The target is the PLAT domain of Clostridium perfringens phospholipase C: KELVAYISTSGEKDAGTDDYMYFGIKTKDGKTQEWEMDNPGNDFMTGSKDTYTFKLKDENLKIDDIQNMWIRKRKYTAFPDAYKPENIKIIANGKVVVDKDINEWISGNSTYNIK

The starting design is a minibinder of 87 residues: DLKEAMEAMKRVIQAKHAEYMEQLDELKDSGKKFDVKEVVSQLRVVYRKYRRKLGKLKSFKELYEYRNDYIEMSKEFKSIVDKVRSQ

This is the structural model for those sequences.
């Protein structure tokens, strides 16, 4: 089973980031999974649209068991590189299960809760 | 495999970018006067240029040749930071 994330980054000046970005879930049984959102080229450029596919650890996991979702940012340089996502869509089994406008700054080492 | 090698190279270029960012931070903390935002932006533009090139590679041969791009990226970072030192 797979989740697909479509993430758009605001077109506002400096909205993009080079920092590490992760997508995470928590299931009803309290277990969590995280994946780095990392394509071969650039990710999270100002005004970009990026797509990521996440393979669920447990093949028997049902999509309805997903209780929480988040994105988590982590710095890797000495200078702040804040990120302003515009929208995130999460697709499970071909169905849109999340479609959320964000338009908020995510700074430093922090977590933004999607649901 | 090729994906793993490209991921390793990505971490290498990230580490080099962070290295020069740390050098810039040390110059700032020592009291050197310069436009911090502008220079940080210049380093990021260089990194993104070479990260984009990495993402276009399709073979081990191209990845082997990319080592020349890594050298050039490092020279560009150094040039930017050296200009700050010389002010």
């Amino acid at each position: 089973k797979e989740l697909v994330a479509y993430i758009s980054t605001s077109g506002e000046k400096d909205a993009g980031t080079d920092d590490y970005m992760y997508f995470g879930i928590k299931t009803k049984d309290g277990k969590t999974q995280e994946w780095e959102m990392d394509n071969p080229g650039n990710d999270f450029m100002t005004g970009s649209k990026d797509t990521y596919t996440f393979k669920l650890k447990d093949e028997n996991l049902k999509i309805d068991d997903i209780q929480n979702m988040w994105i988590r940012k982590r710095k890797y340089t000495a200078f702040p590189d804040a990120y302003k996502p515009e929208n995130i869509k999460i697709i499970a089994n071909g169905k849109v299960v999340v479609d959320k406008d964000i338009n908020e700054w995510i700074s430093g080492n922090s977590t933004y809760n999607i649901k | 495999d090729l994906k793993e090698a490209m991921e390793a190279m990505k971490r290498v270029i990230q580490a080099k970018h962070a290295e020069y960012m740390e050098q810039l931070d040390e110059l700032k903390d020592s009291g050197k006067k310069f436009d911090v935002k502008e220079v940080v932006s210049q380093l990021r533009v260089v990194y993104r240029k070479y990260r984009r090139k990495l993402g276009k590679l399709k073979s081990f041969k191209e990845l082997y040749e990319y080592r020349n791009d890594y050298i050039e990226m490092s020279k560009e970072f150094k040039s930017i930071v050296d200009k700050v030192r010389s002010q």

The site consists mostly of target loops. It has an acidic region (Asp18, Asp81 and the loop from Asp38 to Asp43) and aromatic surfaces (Tyr20, Tyr76 and Phe79). The binder's first helix runs past the aromatic rings, with Gln14, His17 and Ala18 at target Tyr76, and Met21, Leu24, Asp25 and Lys28 at target Phe79. Its second helix brings Val36 and Val40 to the same phenylalanine. Binder Lys10, Arg44, Arg48 and Arg51 form salt bridges with the aspartates.

All structures and outcomes here are computed predictions that no measurement has verified. Each trial applies substitutions to the template, meaning the best design so far.

Q: What does Asp25Val + Val40Lys do to the starting design?

A: It probably comes out behind in the prediction. Both new side chains touch target Phe79, but binder Leu24 and Lys28 lose that ring, and position 25 loses target Ala78. A charged lysine may be a poor neighbour for this nonpolar surface, though neither substitution is tested alone.

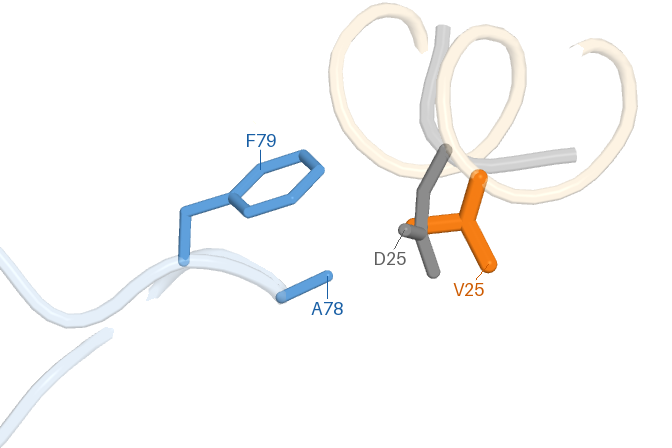
Asp25Val beside target Ala78 and Phe79, with the old side chain gray, the new one orange and target residues blue. In every panel, a dashed line is a polar contact in that particular model; the description keeps to bonds found in a majority of the models.

Q: How does Met21Phe + Tyr47Phe fare?

A: It is predicted to bind about as well as the template, which is retained. Binder Phe21 rests against target Thr77 and Phe79 as methionine does, and binder Phe47 still meets target Asp18. The tyrosine hydroxyl appears unnecessary for that contact.

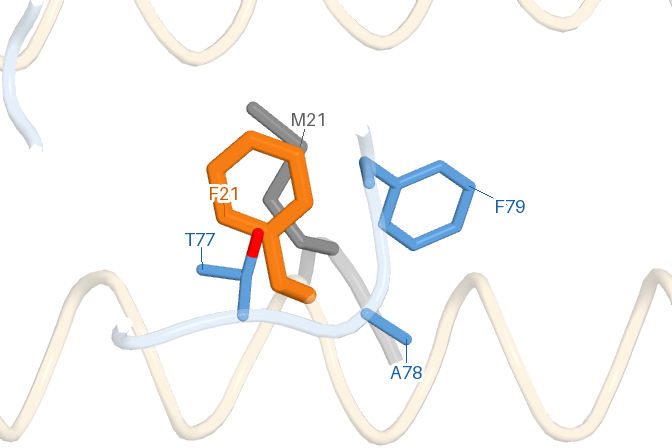
Met21Phe with target Thr77, Ala78 and Phe79.

Q: What follows from Lys3Val + Gln14Lys + Asp25Ala, all in the first helix?

A: The set is predicted to boost binding slightly and becomes the template. Binder Lys14 keeps glutamine's contacts with target Tyr20 and Tyr76 and adds a hydrogen bond to the backbone of target Asp18. Lysine can lay its carbon chain along rings while its amine reaches a carbonyl. Binder Ala25 keeps target Phe79 but loses Ala78, and position 3 has no steady contact before or after. The credit belongs to the three together.

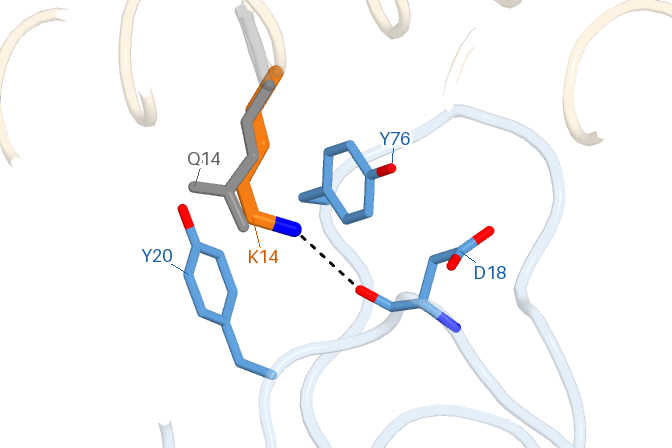
Gln14Lys with target Asp18, Tyr20 and Tyr76.

Q: How does Met21Phe + Arg48Gln + Arg52His compare with this template?

A: It is predicted to bind worse. In the second helix, Gln48 offers a hydrogen bond to target Asp18 in place of arginine's salt bridges to Asp18 and Asp81. Binder positions 21 and 52 keep their partners, the latter only grazing target Asn42. The contacts change most at 48, but that does not establish the cause.

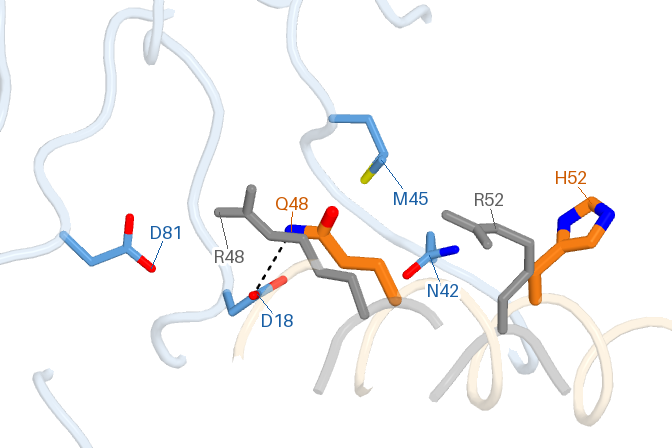
Arg48Gln and Arg52His with target Asp18, Asn42, Met45 and Asp81.

Q: What is the effect of Met21Phe + Ala25Leu + Arg52Ser?

A: This trial is predicted to destabilize the complex. The larger residues at 21 and 25 still meet target Phe79, and position 52 stays peripheral. However, binder Lys14 loses its hydrogen bond, and binder Ala18 leaves target Tyr76 and Thr77. Extra bulk may be shifting the first helix.

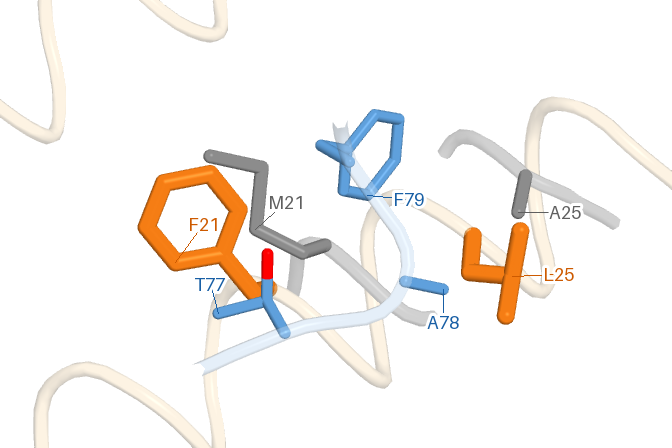
Met21Phe and Ala25Leu near target Thr77, Ala78 and Phe79.

Q: What happens with Arg51Lys + Gly55Arg in the second helix?

A: The pair comes out behind in the prediction. Binder Arg51 pairs with target Asp38 and hydrogen-bonds to the backbone of Asn39, Pro40 and Gly41, whereas Lys51 turns to target Asp18. Binder Arg55 takes over at the loop, reaching target Asp38, Gly41 and Asp43. New salt bridges evidently do not guarantee a gain.

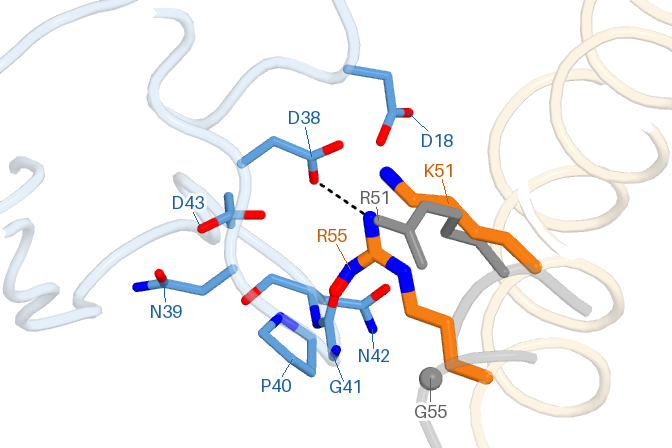
Arg51Lys and Gly55Arg with target Asp18 and the loop from Asp38 to Asp43.

Q: Where does Lys14Arg + Asp35Asn + Arg51Lys stand?

A: It comes out about level in the prediction and is not kept. Binder Arg14 stays against the tyrosines and trades the backbone hydrogen bond for salt bridges to target Glu36 and Asp38. Binder Lys51 gives up arginine's bonds to the loop, instead touching target Gly41 and pairing with Asp43. Position 35, in a binder loop, remains away from the target. Gains and losses may cancel.

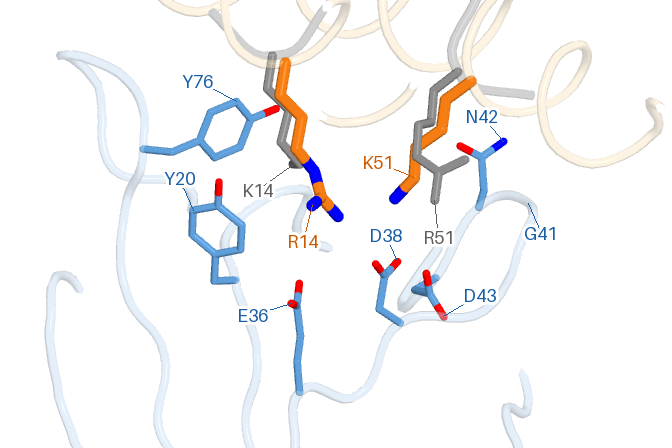
Arg51Lys and Lys14Arg with target residues including Tyr20, Glu36, Asp38, Asp43 and Tyr76.

Q: What does Glu22Ile + Ala25Ile do?

A: It is predicted to diminish binding. Binder Ile25 reaches target Ala78 as well as Phe79, while position 22 loses its faint contact with Ala78. On the other helix, Arg44, Arg48 and Arg51 each lose a polar interaction, which suggests that a branched residue at 25 may alter how the binder sits.

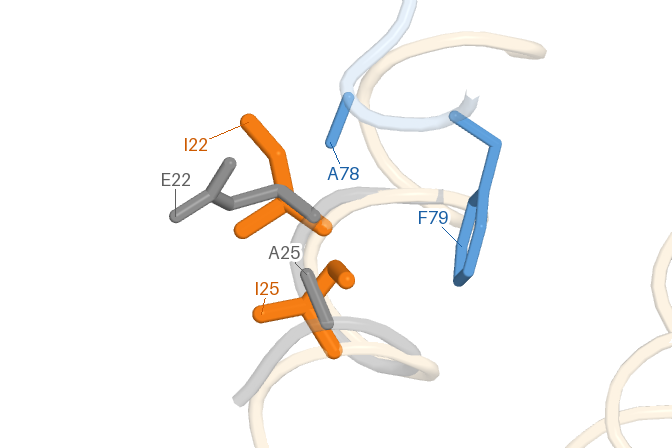
Ala25Ile and Glu22Ile beside target Ala78 and Phe79.

Q: How does the template respond to Lys14Ile + Leu24Val?

A: The variant is predicted to bind worse. Binder Ile14 still lies against target Tyr20 and Tyr76, but its side chain cannot hydrogen-bond to the Asp18 backbone. Binder Val24 keeps target Phe79, while binder Ala18 loses its contacts. The missing polar tip at 14 is a plausible cause, as is the shorter side chain at 24.

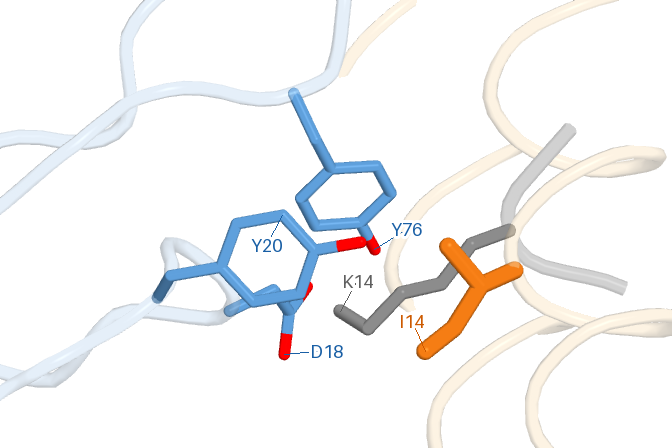
Lys14Ile with target Asp18, Tyr20 and Tyr76.

Q: What comes of Lys14Arg + Arg52Ser + Gly55Lys?

A: Together they are predicted to destabilize the complex. Binder Arg14 adds a hydrogen bond to target Tyr20, binder Lys55 pairs with target Asp38 and Asp43, and Ser52 has no steady partner. Meanwhile, binder Arg44 and Arg48 lose bonds to target Pro80 and Asp81, respectively. As with Gly55Arg, a long side chain replacing glycine may cost more than its contacts return.

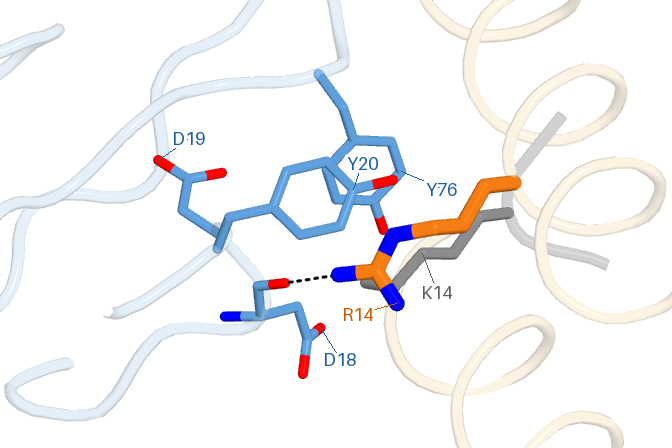
Lys14Arg with target Asp18, Asp19, Tyr20 and Tyr76.

Q: How does Lys14Trp + Leu24Ile fare?

A: It comes out far behind in the prediction. The binder cannot be placed reliably, so there are no new contacts to interpret. Tryptophan may be too bulky for lysine's place beside target Tyr20 and Tyr76, but a contribution from binder Ile24 cannot be excluded.

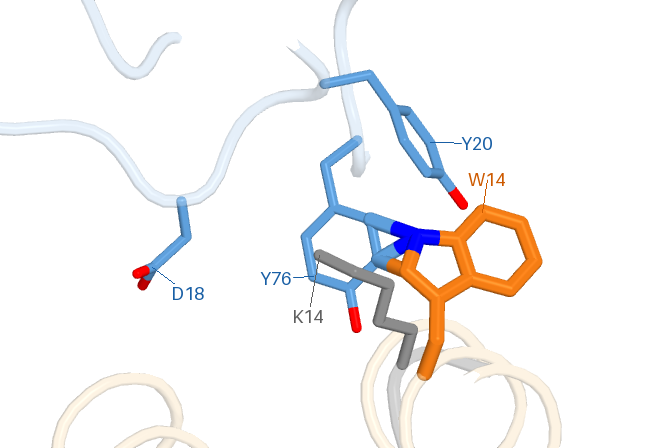
Lys14Trp with target Asp18, Tyr20 and Tyr76.

Q: What does Tyr47Leu do on its own?

A: This substitution is predicted to diminish binding. Leucine still touches target Asp18, yet binder His17, Arg44 and Arg51 lose interactions with target Tyr76, Pro80 and Asp38, respectively. Since phenylalanine is tolerated here in an earlier pair, an aromatic ring may help seat the second helix.

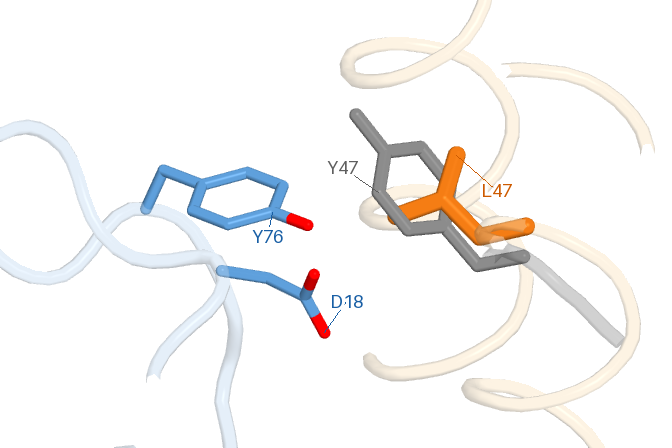
Tyr47Leu near target Asp18 and Tyr76.

Q: What is the effect of Lys28Ile in the first helix?

A: Predicted binding is essentially unchanged, and the template stays. Isoleucine settles against target Phe79, which lysine only brushes. Binder Val36 and Arg44 lose contacts with that same residue, so the change looks like an even trade.

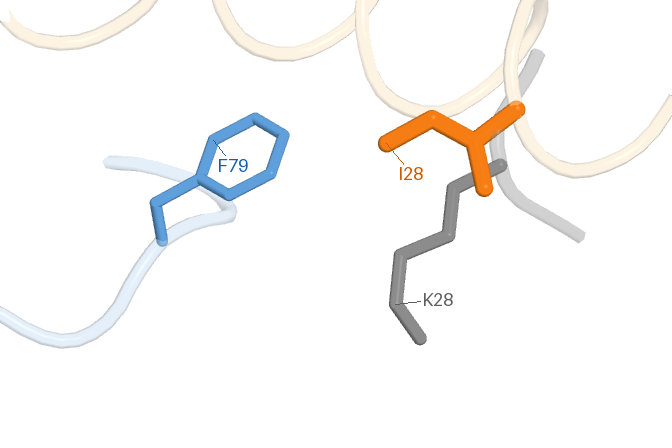
Lys28Ile beside target Phe79.

Q: How does Arg48His compare with the template?

A: It is predicted to bind about equally well and is not carried forward. Histidine loses the salt bridges to target Asp18 and Asp81, but hydrogen-bonds to Asp18 and fits against Asn42 and Met45. Its backbone keeps the bond to target Asn42. A full positive charge thus seems dispensable at 48.

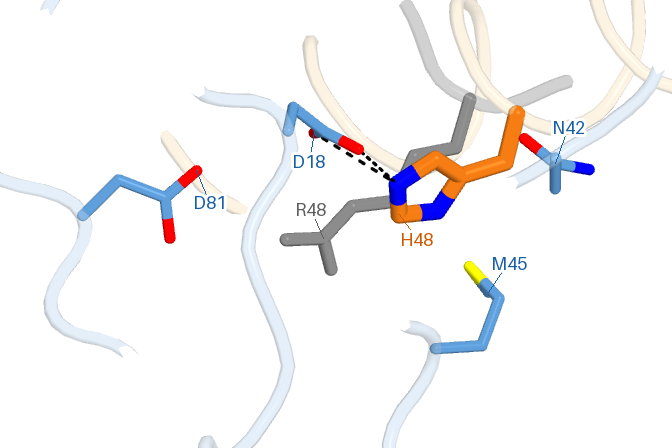
Arg48His with target Asp18, Asn42, Met45 and Asp81.

Q: And what about Val40Ile + Arg48His?

A: This pair is predicted to bind worse. Binder His48 behaves as before and Ile40 still meets target Phe79, but binder Lys14, His17 and Arg44 each lose an interaction. Because Arg48His alone is neutral, the penalty points to Val40Ile, perhaps through crowding at the ring.

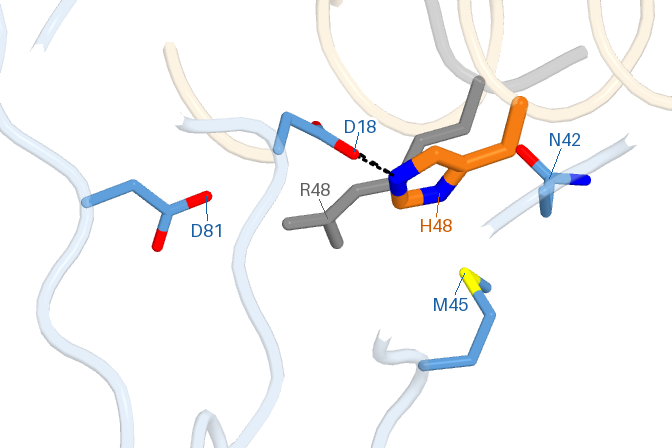
Arg48His in the paired variant, with target Asp18, Asn42, Met45 and Asp81.

Q: What follows from Leu24Tyr + Tyr47Val + Arg48Lys?

A: The variant comes out slightly behind in the prediction. Binder Tyr24 keeps target Phe79, but binder Val47 scarcely reaches target Asp18. Lys48 holds on to target Asn42 and Met45 without arginine's salt bridges. A looser hold on target Asp18 may explain the small decline.

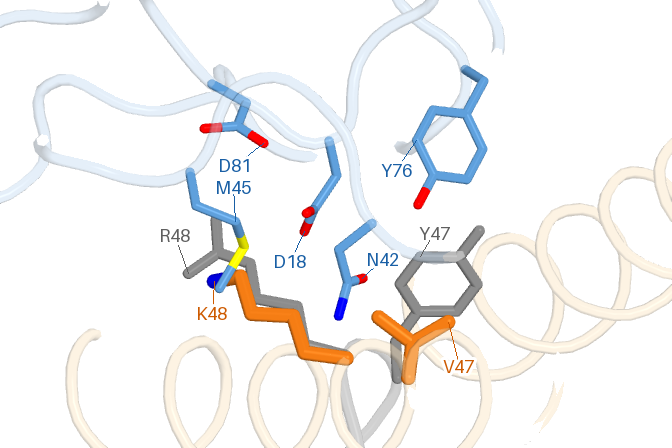
Arg48Lys and Tyr47Val with target Asp18, Asn42, Met45, Tyr76 and Asp81.

Q: What does Arg51His do on its own?

A: It is predicted to stabilize the complex slightly and joins the template. Histidine gives up arginine's bonds to target Asp38, Asn39 and Pro40, keeps the one to the Gly41 backbone and adds one to Asn42. Binder Arg48 also loses its salt bridge to target Asp81. These contacts do not readily explain the gain, though a compact residue may fit the loop more easily.

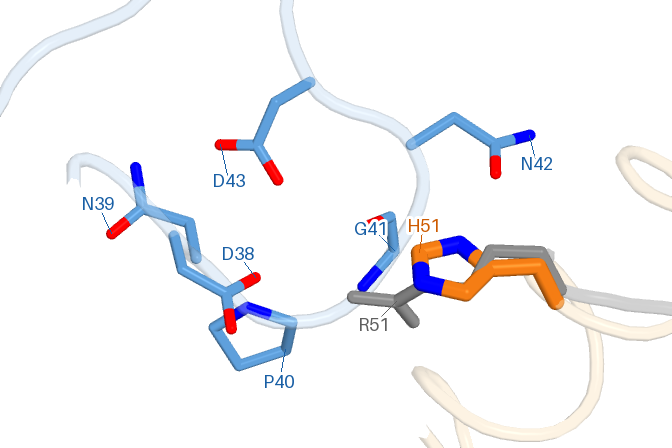
Arg51His at the target loop from Asp38 to Asp43.

Q: How does this template respond to Glu7Lys?

A: The prediction shows little change, so the substitution is not kept. In the first helix, Glu7 places a negative charge near target Asp38, whereas lysine lies against that residue and hydrogen-bonds to its backbone. Binder Arg48 and His51 lose their hydrogen bonds to target Asn42, which may offset the relief from repulsion.

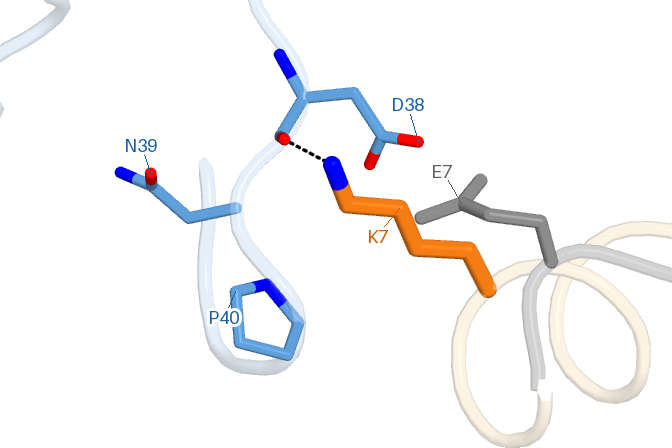
Glu7Lys with target Asp38, Asn39 and Pro40.

Q: What happens with Glu7Lys + His51Ile?

A: The pair is predicted to boost binding and becomes the template. Binder Lys7 again engages target Asp38, while binder Ile51 replaces histidine's hydrogen bonds with close packing against target Gly41 and Asn42. Binder Lys10 gains bonds to target Gly41 and Asp43, and binder Met6 reaches target Pro40. Since Glu7Lys alone is neutral, Ile51 appears to drive the gain, either alone or in cooperation with Lys7.

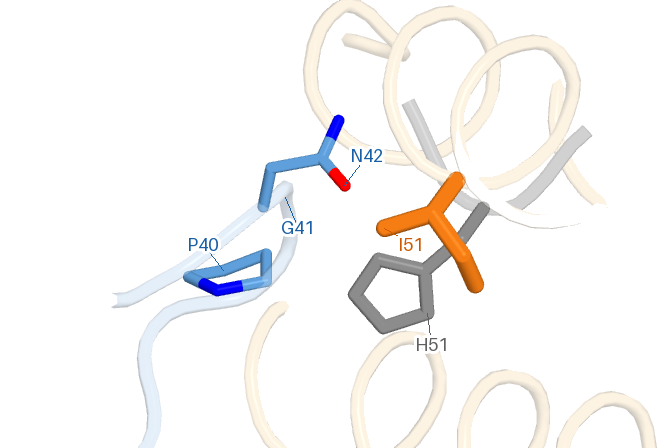
His51Ile with target Pro40, Gly41 and Asn42.

The best design overall carries Lys3Val + Glu7Lys + Gln14Lys + Asp25Ala + Arg51Ile. It is predicted to bind far better than the start, with a confidently modelled interface. Its sequence is: DLVEAMKAMKRVIKAKHAEYMEQLAELKDSGKKFDVKEVVSQLRVVYRKYIRKLGKLKSFKELYEYRNDYIEMSKEFKSIVDKVRSQ

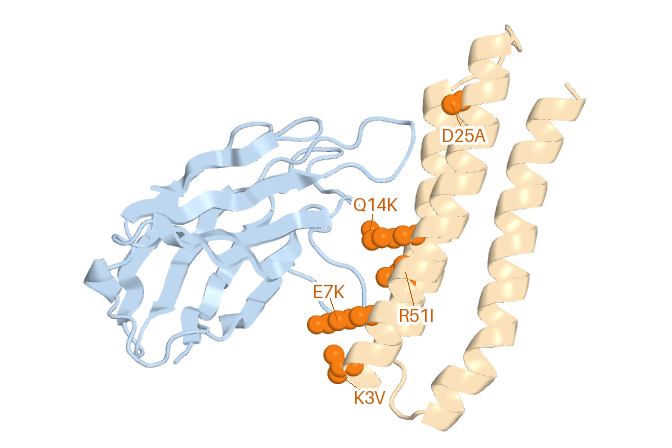
The whole final complex, with the target pale blue, the binder pale orange and side chains that differ from the start as orange spheres.

At the target's acidic loop, the predictions favor lysines at binder positions 7 and 10, together with a compact, nonpolar isoleucine at 51 against target Gly41 and Asn42. Binder Val3 and Met6 cover target Pro40, and binder Arg11 pairs with target Glu36. Beside the target's tyrosines, they favor a slender side chain with a polar tip at 14, as lysine provides, alongside binder His17 and Ala18. Near target Asp18, they favor an aromatic ring at 47 and arginine or histidine at 48, while binder Arg44 holds the backbone of target Phe79 and Pro80.

Around the ring of target Phe79, the favored surface is nonpolar and modest in size: binder Met21, Leu24, Ala25, Val36 and Val40. The changes to avoid are larger residues at 25 or 40, isoleucine or tryptophan at 14, aliphatic residues at 47 and long basic residues at 55, although most of these are seen only in combination with other substitutions. Even at this acidic site, the predictions appear to favor a good fit over additional salt bridges.